# Side-chain substitutions in a nanobody directed at a PadR domain

A site built from β-strands, loops and adjoining helices poses a mixed chemical problem: exposed backbone and charged groups need partners to replace water, while nonpolar surfaces need a close fit. Here such a site lay on a transcription regulator PadR N-terminal domain-containing protein, and the binder was a nanobody. All structures and binding changes were computed, and none was confirmed by measurement.

Target sequence: MISADAIRGYIDLIVLSLLKRQPSYAYDLAKTITEVSDGEYTIKQTTLYTALKRLESAGLAASYAGVSDSGKSRTYYRLTSEGTAHLAAKVSEWEDTKTLIDRFAKGAH

Starting nanobody: QVQLQESGGGLVQAGSSLRLACAATGSIVRFDPMGWYRQAPGKQRGMVAIITSDGITYYADSVKGRFTISRDNAKNTVYLQMNSLKPEDTATYYCHAARKVSSSYNGNADNYWGQGTQVTVSS

Predicted starting complex, target first:
Amino acid sequence: MISADAIRGYIDLIVLSLLKRQPSYAYDLAKTITEVSDGEYTIKQTTLYTALKRLESAGLAASYAGVSDSGKSRTYYRLTSEGTAHLAAKVSEWEDTKTLIDRFAKGAH
Amino acid sequence: QVQLQESGGGLVQAGSSLRLACAATGSIVRFDPMGWYRQAPGKQRGMVAIITSDGITYYADSVKGRFTISRDNAKNTVYLQMNSLKPEDTATYYCHAARKVSSSYNGNADNYWGQGTQVTVSS
Repeated sequence: MISADAIRGYIDLIVLSLLKRQPSYAYDLAKTITEVSDGEYTIKQTTLYTALKRLESAGLAASYAGVSDSGKSRTYYRLTSEGTAHLAAKVSEWEDTKTLIDRFAKGAH
Repeated sequence: QVQLQESGGGLVQAGSSLRLACAATGSIVRFDPMGWYRQAPGKQRGMVAIITSDGITYYADSVKGRFTISRDNAKNTVYLQMNSLKPEDTATYYCHAARKVSSSYNGNADNYWGQGTQVTVSS
């Protein structure tokens, strides 16, 4: 069971990582998060829209008019150059954090 | 009055290359992104390749390593270099250009499509 509080600090990393894979719209992003997590995390729509707005406001993502595979017009989001650099930094920060925490968690079972 | 005109399609044998071009006219210079979609009979239109105004590229998994998208801003033209073509690449290829939408925009933005160019790859 994954805690919502534990995930909250990483929502930007999660969203940006998916936008690095391909441009996407909000509904498809939410679906993909559930799929990639094997159903262990389902993001609330309000949480996802807030994250997308924050990322766009910060210049880390940009929106455009796109067409889904089903032919529907959707607001798509993509990474910007700044978003690509930000994601790389956050992934590096995560790897350092994981390494640190593993040193303390090792053998605690 | 944005118009997208595709060229470069045709009938080729498997393993061949083609280069598609799409020229945009009509004074709109704020496309983001531009790209190519394809549709085979009985299938939904799917993304092939997209290039953003700042040069970020995306490809469908089925074409990675074989297709390369590029953009010539001076000519307002996007290109798709298609190498190592396979029969499953047979489709009508459509140029697409999207107008940039910001979070303060009402979300109504124009999608511009070419008329399509046929690519047929025989075995």

Residues are numbered sequentially along each chain, not by an antibody scheme. Each round tested a nanobody substitution against the working design, the best obtained up to that point.

## 1. S103H

Once S103H was introduced into CDR3, predicted affinity was essentially unchanged. Serine and histidine both lay against target E56, so the larger ring apparently added little. Serine was retained.

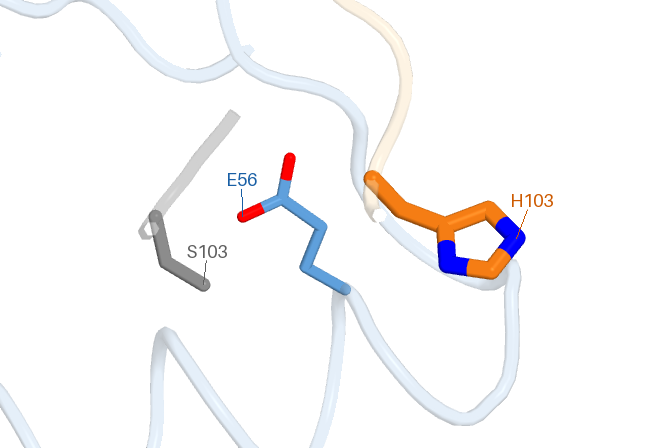
S103H near target E56, with the old side chain in gray, the new one in orange and the target in blue. In every panel, a dashed line is a polar contact in that particular model; only those that persist from model to model count as bonds in the text.

## 2. D54P

With D54P in CDR2, the target was predicted to be held far more weakly. Aspartate had formed a salt bridge with target R78 and hydrogen bonds to S81, including its backbone. Proline offers no such side-chain chemistry and may also have distorted the loop. The variant could not be placed reliably and was discarded.

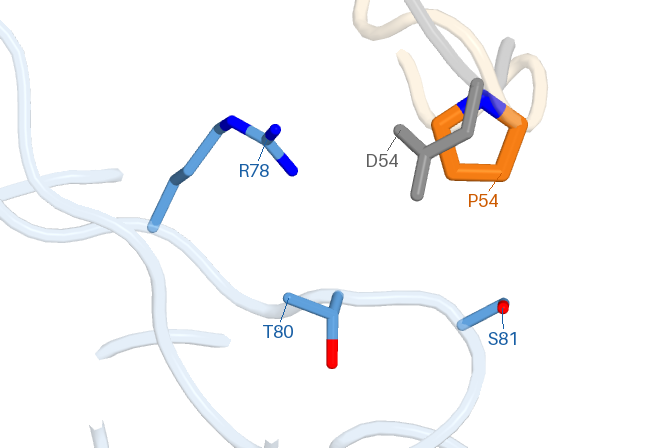
D54P with target R78, T80 and S81.

## 3. G107N

In the G107N variant, predicted recognition improved over the working design. Neither residue at this CDR3 position made lasting contact with the target, so the contacts left the gain unexplained. Replacing a flexible glycine may have restrained the loop. G107N was carried forward.

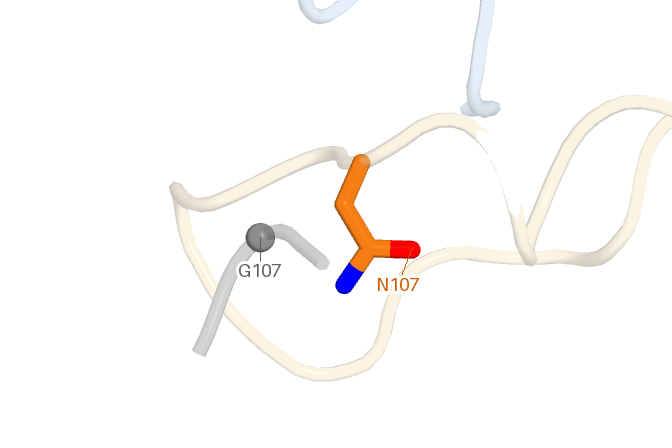
G107N, with no target residue close enough to be drawn.

## 4. D110I

Against the target, the D110I variant was predicted to perform far worse than the working design. This CDR3 aspartate had only grazed target A65, and isoleucine made no persistent contact. Nanobody A98 and N111 lost contact with target Y64 and G66, respectively, while framework Q44 and W113 reached target S70 and V67. The shift suggested that aspartate helped position the loop, and it was kept.

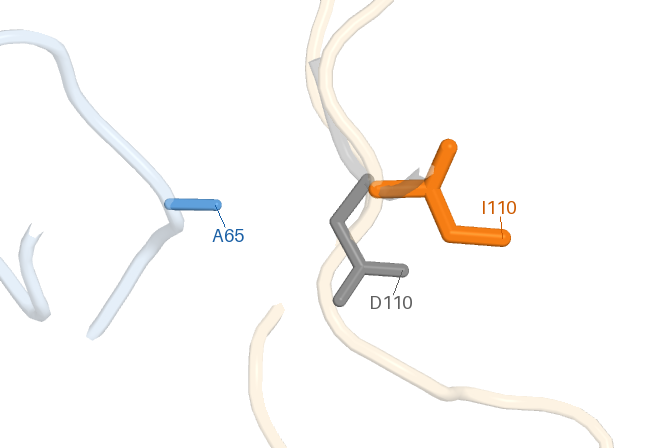
D110I beside target A65.

## 5. D54P

When D54P was introduced again, now alongside N107, predicted affinity was far lower. The carboxylate that engaged target R78 and S81 was gone, and again no dependable binding geometry emerged. The CDR3 change evidently could not compensate, and D54 stayed.

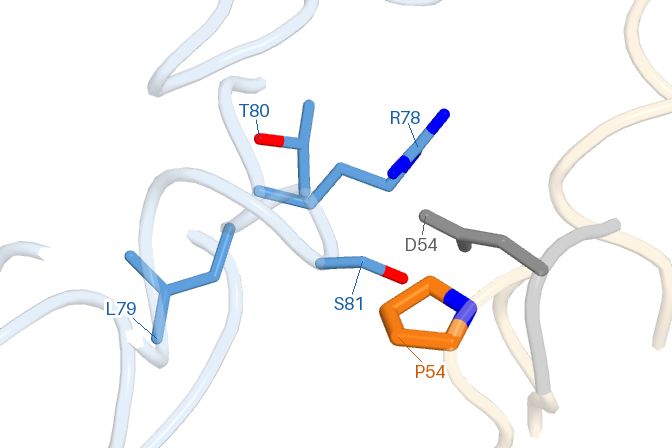
D54P with target R78, L79, T80 and S81.

## 6. N111Q

With N111Q in CDR3, the target was predicted to be held more tightly. Asparagine had rested against target G66 and V67; glutamine lay along A65 and G66 and hydrogen-bonded to the G66 backbone. The extra methylene plausibly brought the amide within reach of the strand. Framework Q44 and W113 also gained contact with target D69 and V67. N111Q joined the working design.

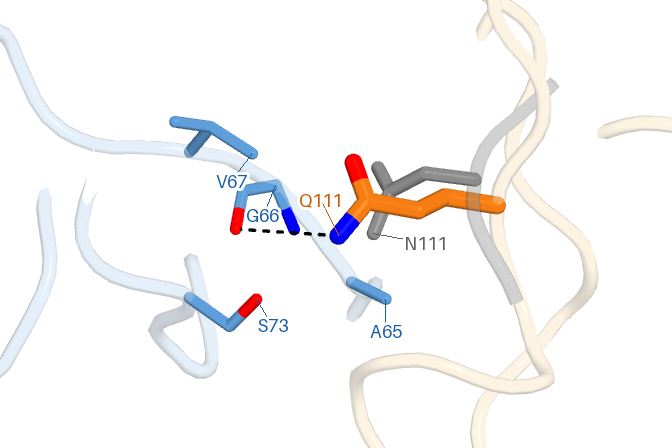
N111Q with target A65, G66, V67 and S73.

## 7. S104T

In the S104T variant, computed recognition was about equal to that of the working design. Neither small hydroxyl side chain engaged the target consistently from this CDR3 position. Nanobody Q44 gained a hydrogen bond to the backbone of target D69 without evident benefit, and serine remained.

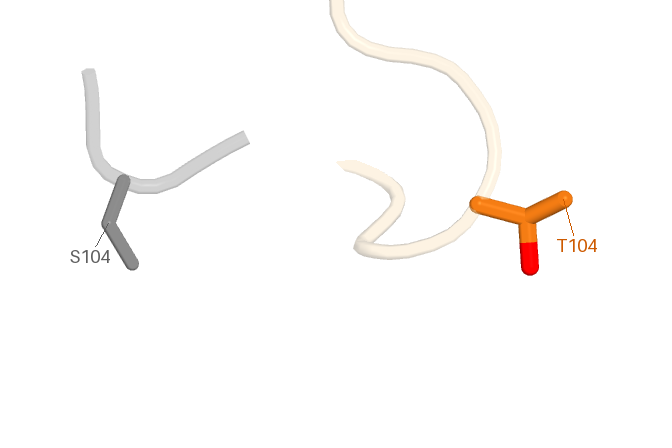
S104T, with no target residue near enough to be shown.

## 8. H96W

The H96W variant was predicted to perform worse than the working design. Histidine, at the base of CDR3, had hydrogen-bonded to the backbone of target A65; tryptophan instead leaned on Y64. Nanobody Q111 left target A65 and G66 for a hydrogen bond to S73, and Q44 lost target D69. The bulky indole probably cost more along the strand than it recovered at Y64, and it was rejected.

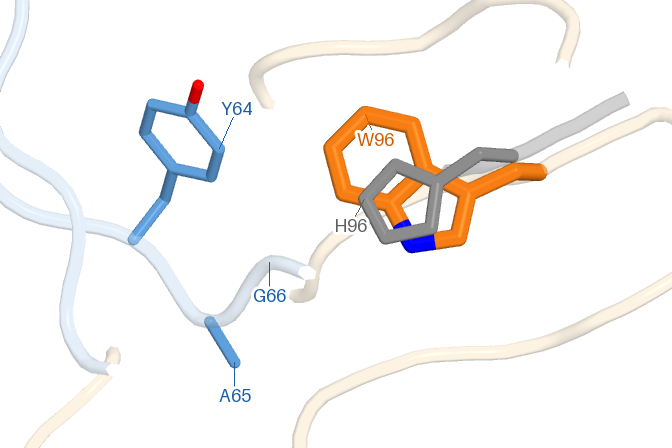
H96W with target Y64, A65 and G66.

## 9. V101L

Once V101L was in the sequence, expected affinity stayed about the same. This CDR3 valine had only brushed target S63 and Y64, and leucine kept no regular contact. With apparently little at stake, valine was retained.

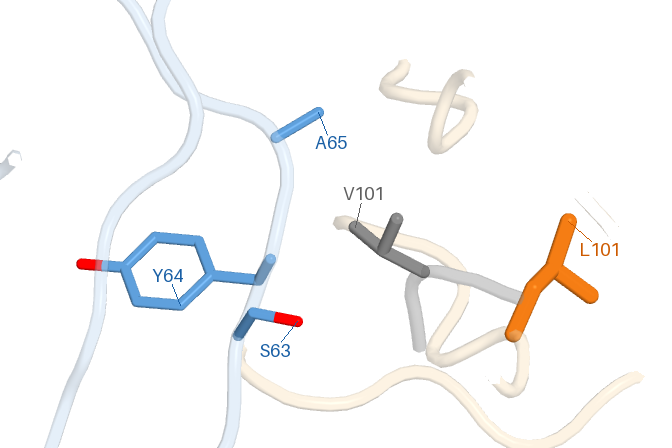
V101L near target S63, Y64 and A65.

## 10. Y105P

With Y105P in CDR3, the model predicted a tighter hold on the target. Tyrosine had made marginal contact with target Y49, whereas proline settled against S63, Y64, A65 and T75. Nanobody N107 gained contact with target S73 and a hydrogen bond to the T75 backbone, and I50 in CDR2 met target P23. The compact, rigid ring probably favored a loop shape that fitted the strands. Y105P was carried forward.

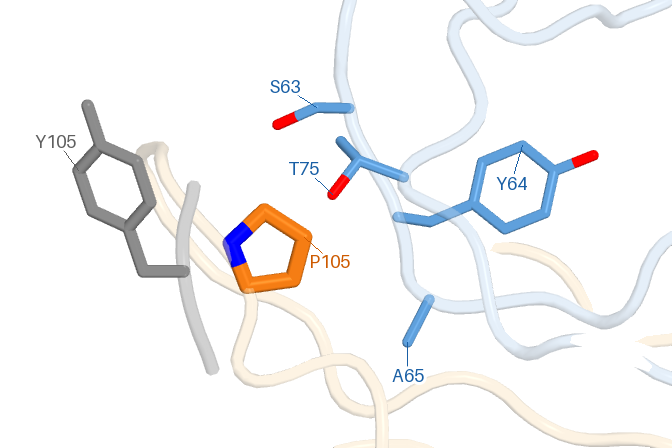
Y105P with target S63, Y64, A65 and T75.

## 11. K100H

In the K100H variant, predicted recognition was poorer than in the working design. The CDR3 lysine had no stable target partner, and histidine only skimmed target S63. Nanobody N107 lost its packing and backbone hydrogen bond at target T75, suggesting an indirect effect on the loop, although the cause remained uncertain. Lysine was kept.

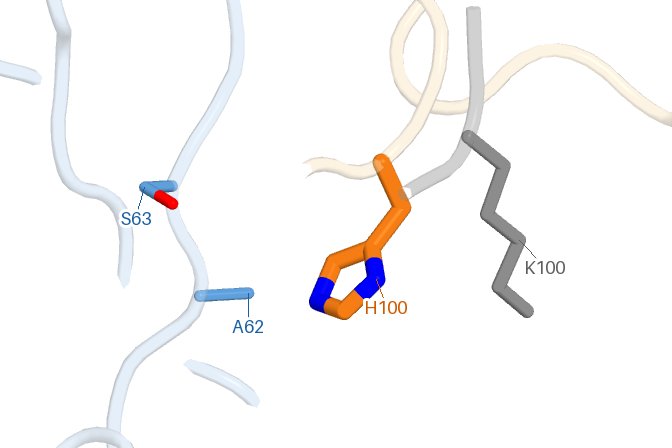
K100H near target A62 and S63.

## 12. D110Y

Against the target, the D110Y variant was computed to perform worse than the working design. Tyrosine, like aspartate, scarcely reached target A65. Nanobody K100 gained a salt bridge to target E56 and a hydrogen bond to S63, and Q44 met target S70, but P105 withdrew from target S63, Y64 and A65. As with isoleucine, a larger, uncharged residue appeared to reposition CDR3. D110 stayed.

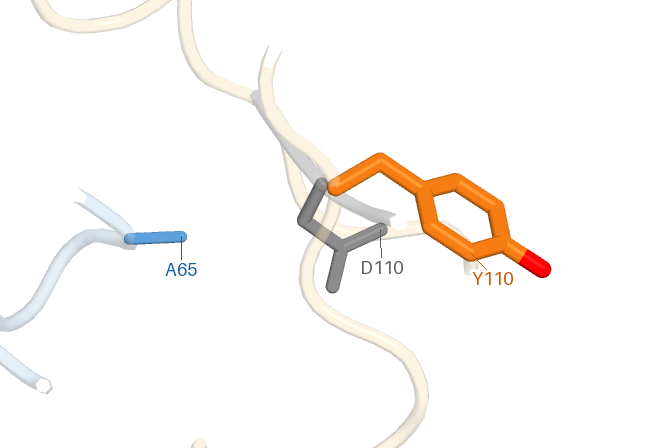
D110Y beside target A65.

## 13. H96Y

Once H96Y was introduced, predicted affinity was roughly unchanged. Tyrosine preserved the hydrogen bond to the target A65 backbone and added contact with Y64, while nanobody I50 and N107 lost target P23 and T75, respectively. Keeping the A65 bond may explain why tyrosine was tolerated where tryptophan was not. Histidine remained in the working design.

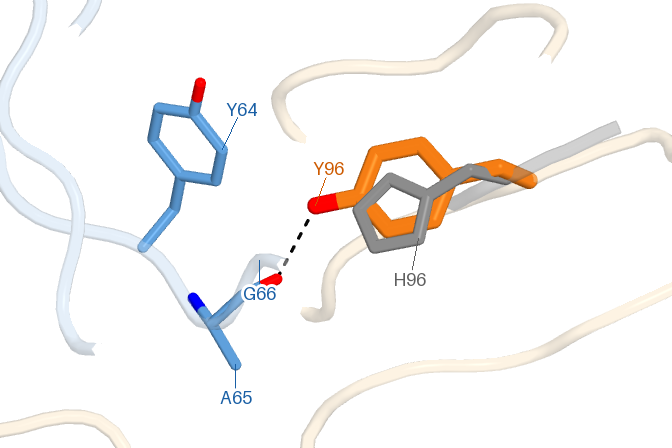
H96Y with target Y64, A65 and G66.

## 14. A98S

With A98S in CDR3, the target was expected to be held far more weakly. Serine kept alanine's contact with target Y64 and added a hydrogen bond to the A65 backbone. However, nanobody H96 lost its own bond to that backbone, and Q44 and I50 lost target D69 and P23. The hydroxyl may have competed with histidine while making a snug nonpolar contact more polar. Alanine was retained.

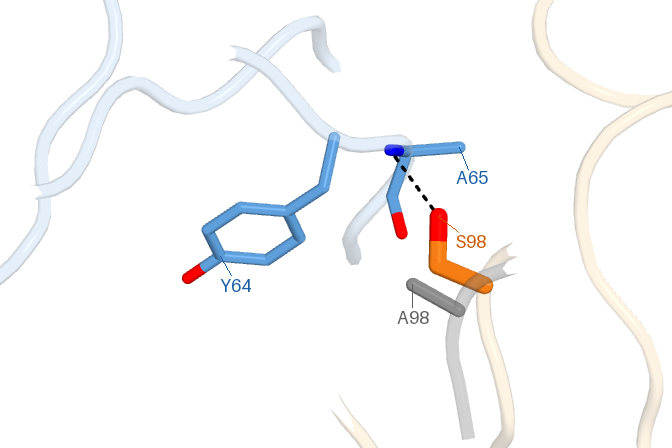
A98S with target Y64 and A65.

## 15. S104K

In the S104K variant, modelled recognition roughly matched the working design. Serine now lightly touched target E56 and S63, but lysine found no lasting partner, even in that glutamate. Nanobody I50 lost target P23 at no evident cost. The substitution was not adopted.

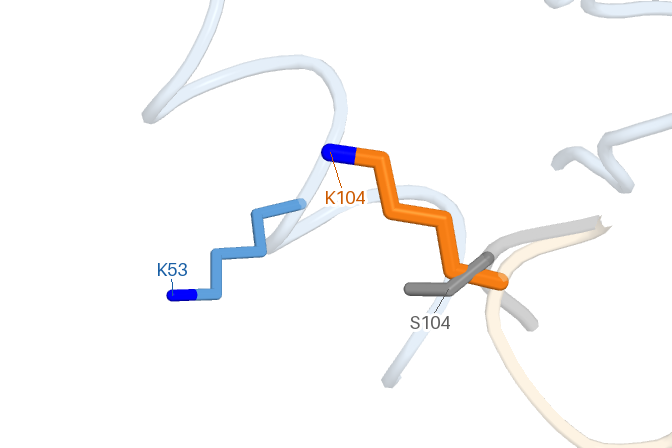
S104K near target K53.

## 16. N108D

The N108D variant was predicted to perform on par with the working design. Both asparagine and aspartate at this CDR3 position hydrogen-bonded to target S73, whose hydroxyl can pair with either an amide or a carboxylate. Asparagine stayed.

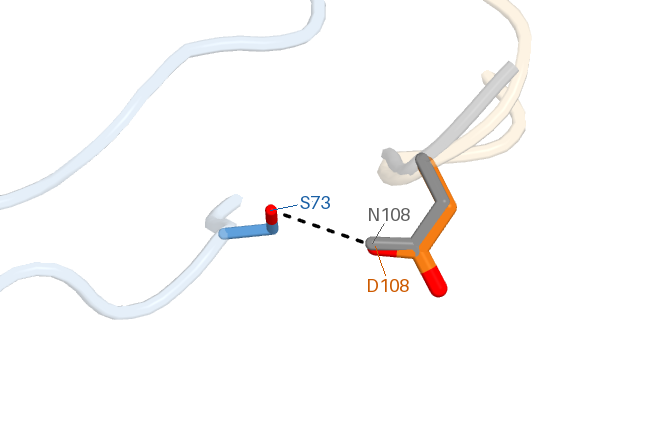
N108D with target S73.

## 17. D32F

Once D32F was in CDR1, predicted affinity was far lower. Aspartate had formed a salt bridge with target R78, which phenylalanine could not replace, and the variant had no trustworthy placement on the target. Lost charge pairing and added bulk may both have contributed. D32 was retained.

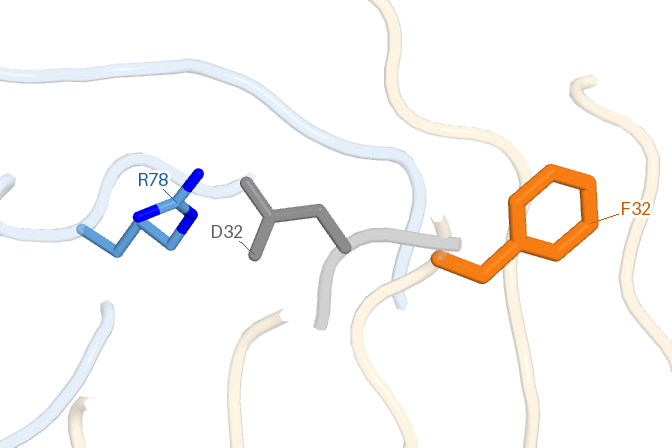
D32F with target R78.

## The final design and the requirements of the site

The best design combined G107N, N111Q and Y105P, all in CDR3. It was predicted to bind far better than the starting nanobody, with a confidently modelled interface.

Final nanobody: QVQLQESGGGLVQAGSSLRLACAATGSIVRFDPMGWYRQAPGKQRGMVAIITSDGITYYADSVKGRFTISRDNAKNTVYLQMNSLKPEDTATYYCHAARKVSSSPNNNADQYWGQGTQVTVSS

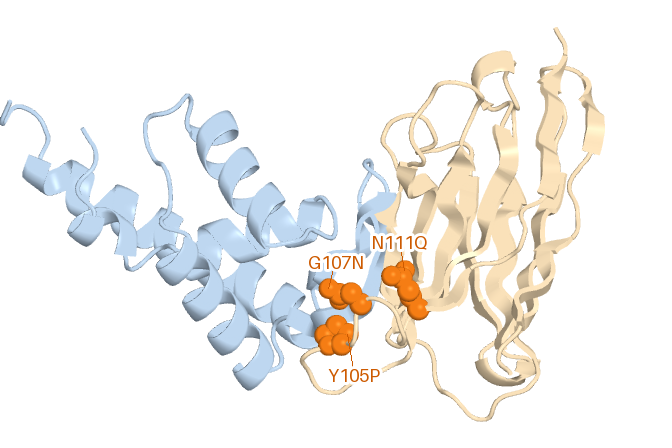
The final complex, with the target in pale blue, the nanobody in pale orange and side chains that differ from the start as orange spheres.

The predictions favored aspartates at nanobody positions 32 and 54, both paired with target R78 and the latter also with S81. Nearby, nanobody Y58 hydrogen-bonded to the backbones of target L19 and L79 and covered K20 through P23, although it was never varied.

Along the target strands, the predictions favored compact nonpolar residues, A98 and P105, against target Y64, together with polar groups able to reach the backbone: nanobody H96 or Y96 to target A65, N107 to T75, and Q111 to G66. Either asparagine or aspartate at nanobody position 108 suited target S73. Positions 101, 103 and 104 tolerated the substitutions tried, without predicted gain.

The predictions argued against proline at 54, phenylalanine at 32, tryptophan at 96, serine at 98, histidine at 100 and larger hydrophobic residues at 110. A new hydrogen bond or salt bridge was not in itself enough: the modelled site favored additions that preserved the fit of CDR3 along the strands.